Designing a minibinder against a ParB/Sulfiredoxin domain-containing protein

The target is a ParB/Sulfiredoxin domain-containing protein from Bacteroidota.

Target sequence: MGKLTAIEIHEILNKHNVELAPTQAKLSIPIINRIYKKMVLGIDFNKIKVCGKLIIDGHHRYVSSIIANIEIGKTKTRKNKATIMYKWSEVKFVTTDWDRASKIKRINLMDAKYNDIPLEKIVEMTK

Starting binder sequence: MSEKEEELEKRKLELLKKIREVFRKYRKKEKKSPEAKAVRMAMIDLYFEIDFTNVTYEDLLEAFYEKFEKHKKELEKKYNQ

Here is the predicted structure of the unmutated complex.
Amino acid sequence: MGKLTAIEIHEILNKHNVELAPTQAKLSIPIINRIYKKMVLGIDFNKIKVCGKLIIDGHHRYVSSIIANIEIGKTKTRKNKATIMYKWSEVKFVTTDWDRASKIKRINLMDAKYNDIPLEKIVEMTK
Amino acid sequence: MSEKEEELEKRKLELLKKIREVFRKYRKKEKKSPEAKAVRMAMIDLYFEIDFTNVTYEDLLEAFYEKFEKHKKELEKKYNQ
């Protein structure tokens, strides 16, 4: 199956010695899948933002990087009063795609530019 | 996507993941290097061009080297111009 399940994601996260903790209680599997496929094919992504052991921004990229067995760059940022630390076991991986078609298109344009790859190749791999 | 198509996609990604691990060293190099770009371009070529139904890992790796060397040479020619 080219599509990841919540069970598979949890198993992979448990198997790996995951260093960072999430600050989101839900993550979208369709987003993880698109990023994972891109990472397998060598598409590079911007650094995620962290505060100590907490992921502040870039949860989907982080999870996808663990699944793809690659390291993703990290840059430090601040947390705020509303920041909550979760355990990965508490995170619900949902099947709802949070990105509409227009956002997916915009992200593909940014990925193509960042990686110096023809847009049509990026579009085709995310179909 | 049918269940059969999903299984093939999963096989494609798992095999390509293994290939990428062999060339992990080029991922640590500067992103604009001919080598780093050539790995990416070769991976994309394999994903779209190879029939993964019965391909062996050795055949896939040989195909990767062929694509990688072709792209690397083309990129090096461009950068030396």

Every structure and binding effect described here comes from prediction, and none has been measured.

Step 1. What does Lys31→Arg do in the binder's loop between helices 1 and 2?

Result: The mutation is predicted to be helpful, and this design becomes the incumbent, the best so far. Lysine rests against target Asp44, whereas arginine lies against target Tyr114 and hydrogen-bonds to its backbone. The longer reach and flat, hydrogen-bonding tip of arginine probably suit this spot. Binder Lys32 also settles against target Asp116, and binder Asp45 forms a salt bridge with target Lys121.

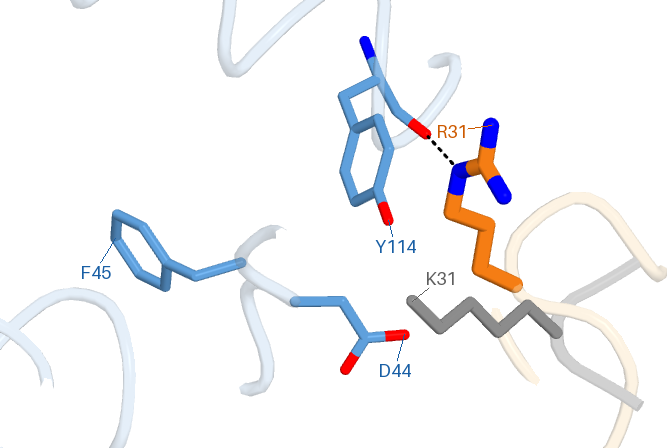
Lys31→Arg with target Asp44, Phe45 and Tyr114; in the close-ups the old side chain is gray, the new one orange and the target's residues blue. Only one of the repeated predictions is pictured each time, with dashes for its possible hydrogen bonds; a bond that most other predictions lack is treated as absent in the text.

Step 2. How does the binder respond to Leu13→Val, Leu16→Ala and Arg27→Ala together in helix 1?

Result: It is expected to be a much weaker binder, so the incumbent stays. In the incumbent, Leu13 sits against target Tyr36 and Val40, Leu16 grazes target Val40 and Leu41, and Arg27 forms a salt bridge with target Asp44. The variant has no reliable placement on the target. Shortening these side chains may remove both nonpolar and charged support, but their effects cannot be separated.

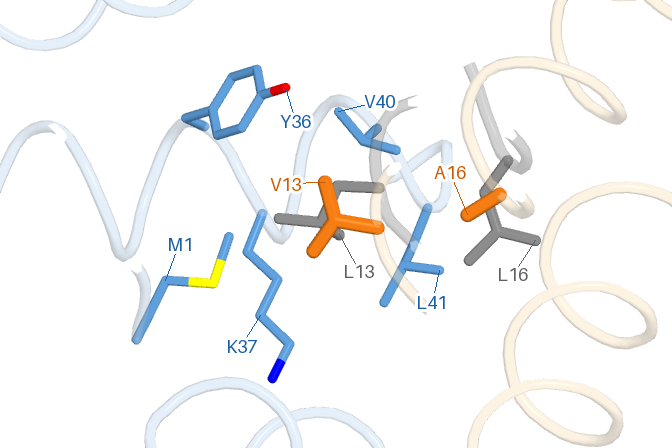
Leu13→Val and Leu16→Ala with target Met1, Tyr36, Lys37, Val40 and Leu41.

Step 3. What follows from combining Leu13→Val in helix 1, Arg31→His in the loop and Tyr47→Ile in helix 2?

Result: Computed binding goes down sharply, and the mutations are dropped. Val13 keeps contact with target Val40 but loses Tyr36. His31 retains the interactions with target Tyr114 and adds a hydrogen bond to Asp44. Ile47 touches target Leu41 and Met125, but gives up the tyrosine's packing and hydrogen bond with target Lys37. The losses at binder positions 13 and 47 are plausible causes, though neither is tested alone.

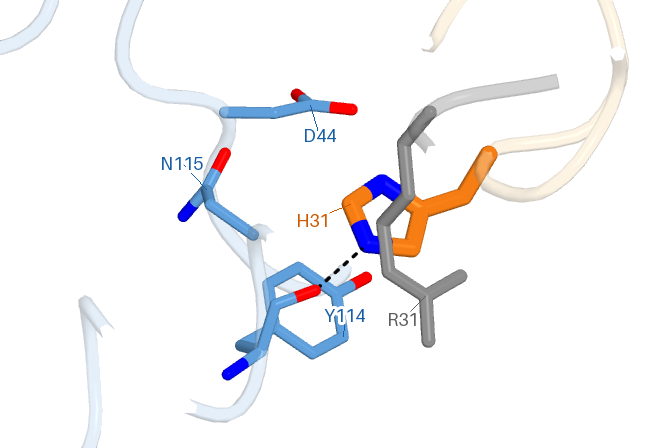
Arg31→His with target Asp44, Tyr114 and Asn115.

Step 4. What is the effect of Leu16→Tyr in the binder's helix 1?

Result: The variant is predicted to bind far worse and is set aside. Leucine only brushes target Val40 and Leu41, while tyrosine presses against Leu41. Along the same helix, binder Glu9 loses target Gly2, Lys10 loses its salt bridge with target Glu8, and Leu13 leaves target Tyr36. The bulky ring may gain its contact by nudging the helix out of place.

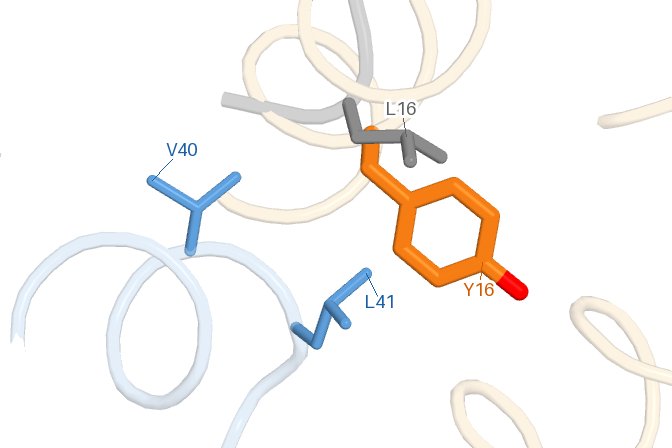
Leu16→Tyr with target Val40 and Leu41.

Step 5. How does Phe48→Leu in the binder's helix 2 fare?

Result: The calculation favors it, making this the new incumbent. Both side chains lie against target Glu124, so the contact changes are elsewhere. Binder Leu16 now meets target Leu41, binder Met41 meets target Ile117, and binder Leu13 trades target Val40 for Lys37. A smaller, still nonpolar side chain may let the helices seat more comfortably.

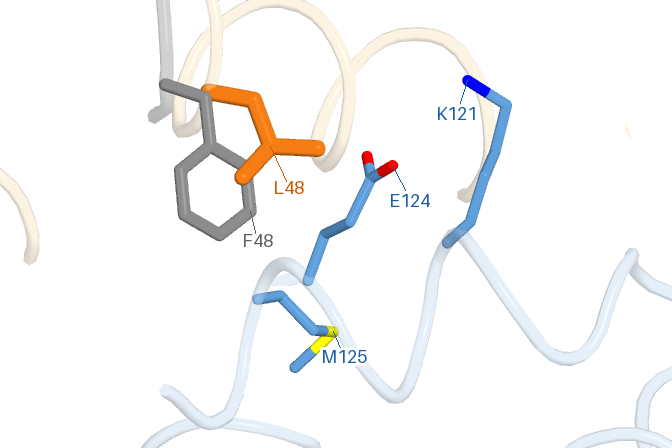
Phe48→Leu with target Lys121, Glu124 and Met125.

Step 6. What happens with Arg31→Pro in the binder's loop?

Result: This mutation is predicted to be harmful and is not kept. Arginine contacts target Asp44 and Tyr114 and hydrogen-bonds to the Tyr114 backbone, while proline only skims Asp44. Binder Lys32 also leaves target Asp116, and binder Arg40 loses hydrogen bonds to target Gly42 and Asn115. Proline cannot donate a hydrogen bond and constrains the backbone, which may unsettle the neighboring contacts.

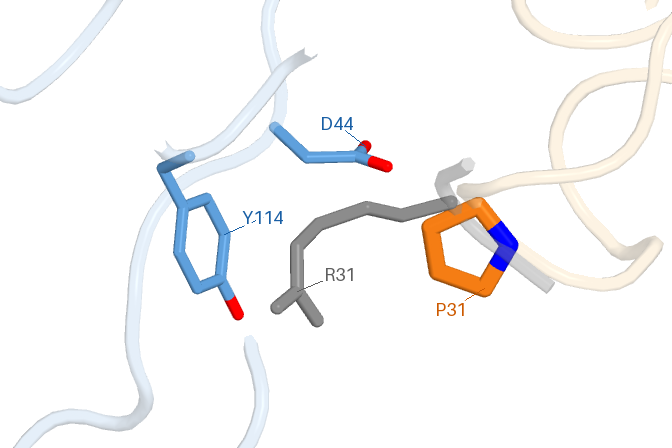
Arg31→Pro with target Asp44 and Tyr114.

Step 7. Does Glu21→Thr in the binder's helix 1 make a difference?

Result: Computed binding stays about level, and the incumbent remains. Glutamate is only just in reach of target Asn69, and threonine makes no lasting target contact. So marginal an interaction probably leaves little to lose.

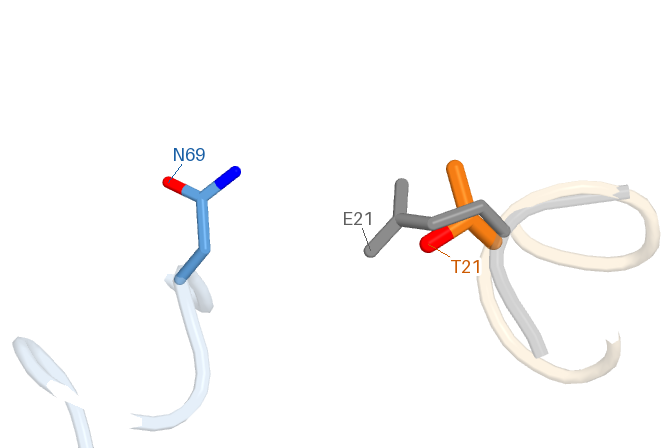
Glu21→Thr with target Asn69.

Step 8. What comes of reversing a charge in the binder's helix 2 with Lys37→Glu?

Result: The design is expected to be a weaker binder, so lysine stays. Lysine lies against target Asp116 and forms a salt bridge with it. Glutamate instead puts a negative charge beside that negative residue, and repulsion is the likely cost. Binder Arg40 also loses hydrogen bonds to target Gly42 and Asn115. New salt bridges from binder Arg31 to target Asp44 and from binder Lys32 to target Asp116 apparently do not compensate.

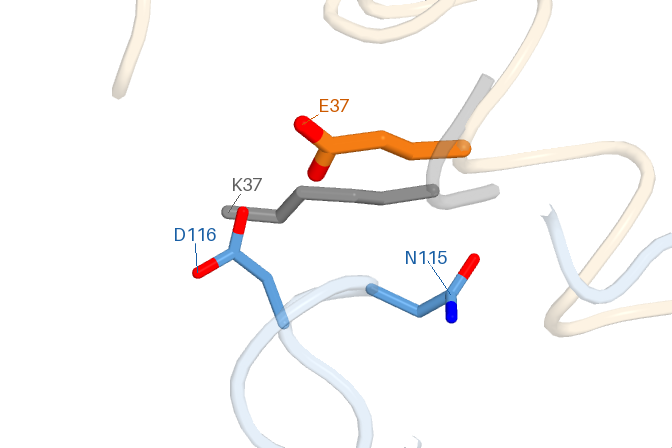
Lys37→Glu with target Asn115 and Asp116.

Step 9. What about Lys37→Arg at the same binder position?

Result: The swap is predicted to be harmless but no improvement, and the incumbent keeps lysine. Arginine preserves the packing and salt bridge with target Asp116 and adds a hydrogen bond to its backbone. Taken with step 8, this suggests that the positive charge matters more than which side chain carries it.

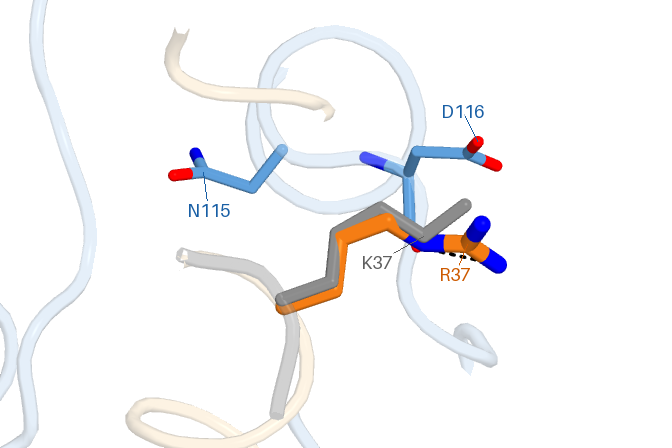
Lys37→Arg with target Asn115 and Asp116.

Step 10. How does the binder take Glu21→Asp in helix 1?

Result: It is predicted to bind about as well as the incumbent, which stays. Aspartate keeps the charge but loses the faint contact with target Asn69. As with threonine, the position seems to contribute little to the interface.

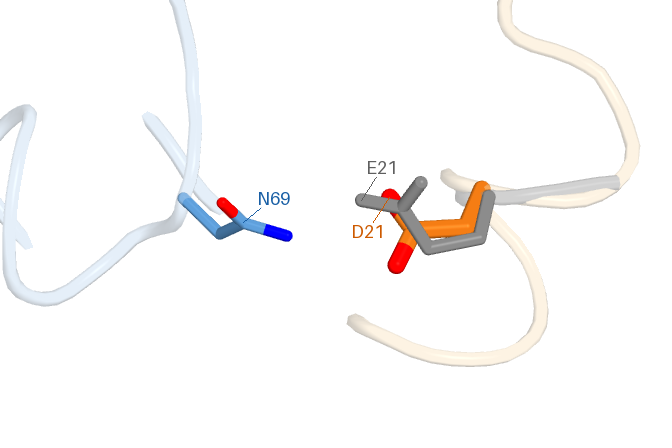
Glu21→Asp with target Asn69.

Step 11. What does Met1→Ile do at the binder's N-terminus?

Result: The calculation neither favors nor disfavors it, and it is not adopted. The binder's methionine touches the target's own Met1, while isoleucine finds no stable partner. Chain ends are often mobile, so this contact may be worth little.

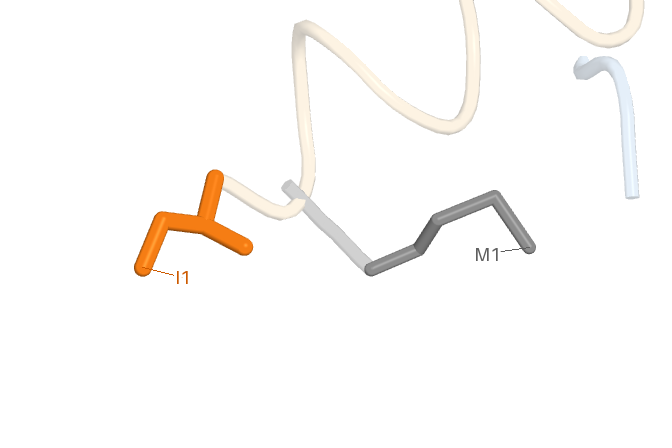
Met1→Ile, with the old binder laid onto the new pose and no target residue close enough to draw.

Step 12. And what does the aromatic mutation Met1→Tyr do there?

Result: Computed binding hardly moves, so methionine remains. Tyrosine also gives up the contact with target Met1 without finding another. Neither a branched nor an aromatic side chain appears to offer anything at this end of the binder.

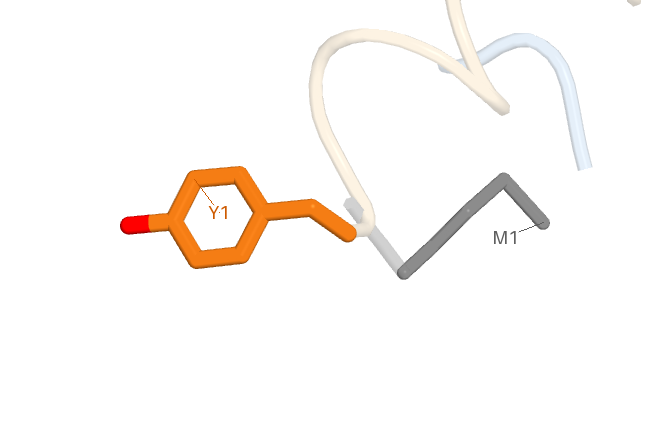
Met1→Tyr, with the old binder laid onto the new pose and no target residue near enough to show.

Step 13. What is the effect of Arg40→Gln in the binder's helix 2?

Result: The variant is disfavored by the calculation, and arginine stays. Arginine forms a salt bridge with target Asp44, lies against Gly42, Asn115 and Ile117, and hydrogen-bonds to the Gly42 backbone and to both the backbone and side chain of Asn115. Glutamine keeps the Ile117 contact and the bonds to Gly42 and the Asn115 side chain, but loses the rest. Being shorter and neutral, it probably cannot tie these target loops together as well.

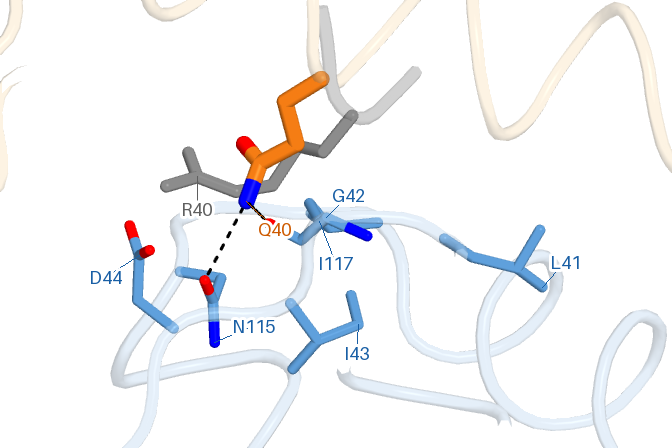
Arg40→Gln with target Leu41, Gly42, Ile43, Asp44, Asn115 and Ile117.

Step 14. What happens when the binder's Glu9→Gln and Leu13→Glu in helix 1 join Lys32→Glu in the loop?

Result: The combination is predicted to be very harmful and is discarded. Gln9 still touches target Met1 but lacks the salt bridge to target Lys37. Leu13 rests on target Tyr36 and Lys37, whereas Glu13 makes only glancing contacts, including with Tyr36 and Val40. Glu32 leaves target Asp116 and just reaches Tyr114. A lost ion pair, a charge on a nonpolar patch and an acid near Asp116 could each contribute.

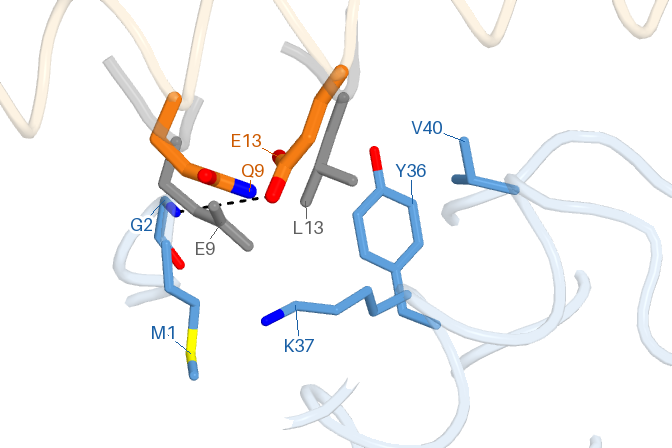
Leu13→Glu and Glu9→Gln with target Met1, Gly2, Tyr36, Lys37 and Val40.

Step 15. How does Arg27→Phe in the binder's helix 1 fare?

Result: Computed binding goes down, and the incumbent holds. Arginine only grazes target Ile70 in this incumbent, while phenylalanine lies against target Gly42. Binder Arg31 leaves target Tyr114 for a salt bridge with Asp44, and binder Lys32 loses target Asp116. The ring may gain its contact at the expense of the adjoining binder loop.

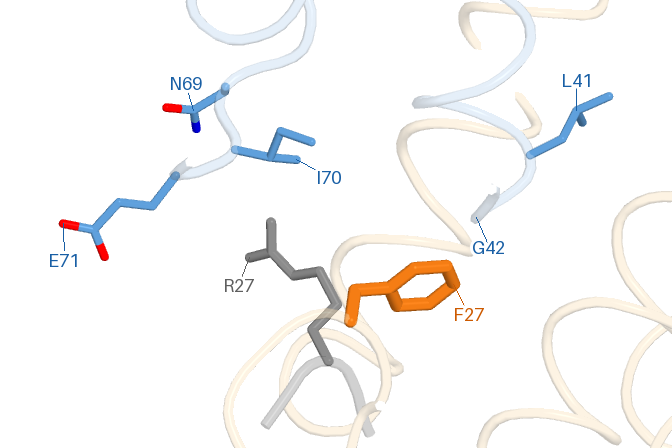
Arg27→Phe with target Leu41, Gly42, Asn69, Ile70 and Glu71.

Step 16. What does Lys17→Trp do in the binder's helix 1?

Result: The mutation is predicted to be harmless, with no clear gain, and is not carried forward. Lysine touches target Ala68 and hydrogen-bonds to the backbone of Ile67. Tryptophan covers target Val40 and Ala68 and bonds to the Ala68 backbone instead. Both offer a nonpolar surface and a hydrogen-bond donor, which may explain the even trade.

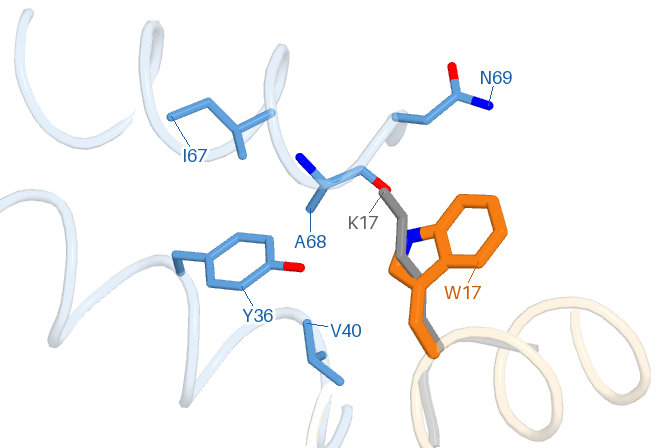
Lys17→Trp with target Tyr36, Val40, Ile67, Ala68 and Asn69.

Step 17. What follows from the binder's Ala36→Lys and Met43→Leu in helix 2, together with Glu66→Lys in helix 3?

Result: The design is expected to be a stronger binder and becomes the incumbent. Ala36 has no regular target partner, but Lys36 forms a salt bridge with target Asp44. Leu43 sits against target Leu41, as methionine does, and position 66 makes no persistent contact with either side chain. Binder Arg20 gains a hydrogen bond to the target Ala68 backbone, and binder Leu48 reaches target Met125. The new salt bridge is a plausible contributor, but no variant isolates it.

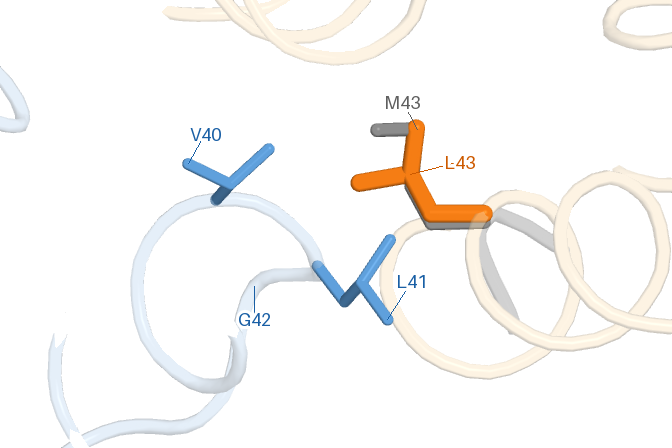
Met43→Leu with target Val40, Leu41 and Gly42.

The step 17 design is the best overall, carrying Lys31→Arg, Ala36→Lys, Met43→Leu, Phe48→Leu and Glu66→Lys. It is predicted to bind far better than the starting design, and its interface is modelled with confidence.

Final binder sequence: MSEKEEELEKRKLELLKKIREVFRKYRKKERKSPEKKAVRMALIDLYLEIDFTNVTYEDLLEAFYKKFEKHKKELEKKYNQ

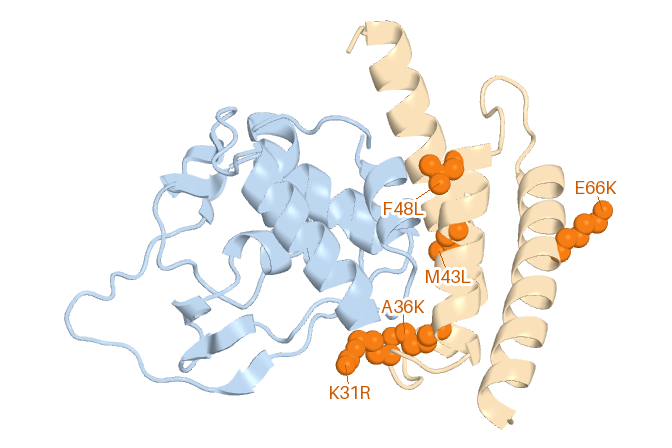
The whole final complex, with the target pale blue, the binder pale orange and the side chains that differ from the start as orange spheres.

Against this target, the predictions favor positive, hydrogen-bonding side chains facing the loops that hold target Asp44 and Tyr114 through Asp116. On the binder, that means arginine at 31 and 40, and lysine or arginine at 37. Lys32 and Lys36 meet the same acidic region, though neither is tested alone.

The favored design also covers target Tyr36, Val40, Leu41, Ile117 and Met125 with nonpolar side chains: binder Leu13, Leu16, Met41, Leu43, Ile44 and Leu48. Leucine is preferred to phenylalanine at 48. Binder Tyr47 adds packing and, with Glu9, engages target Lys37, while binder Asp45 pairs with target Lys121 and binder Arg20 bonds to the target backbone. Binder positions 1, 17 and 21 tolerate the replacements tried.

The predictions argue against an acid at binder position 37, proline at 31, glutamine at 40, tyrosine at 16 and phenylalanine at 27. Shrinking or charging Leu13 also looks risky, although that evidence comes only from combined mutations. A new contact is favored only if it does not cost too much of the surrounding interface.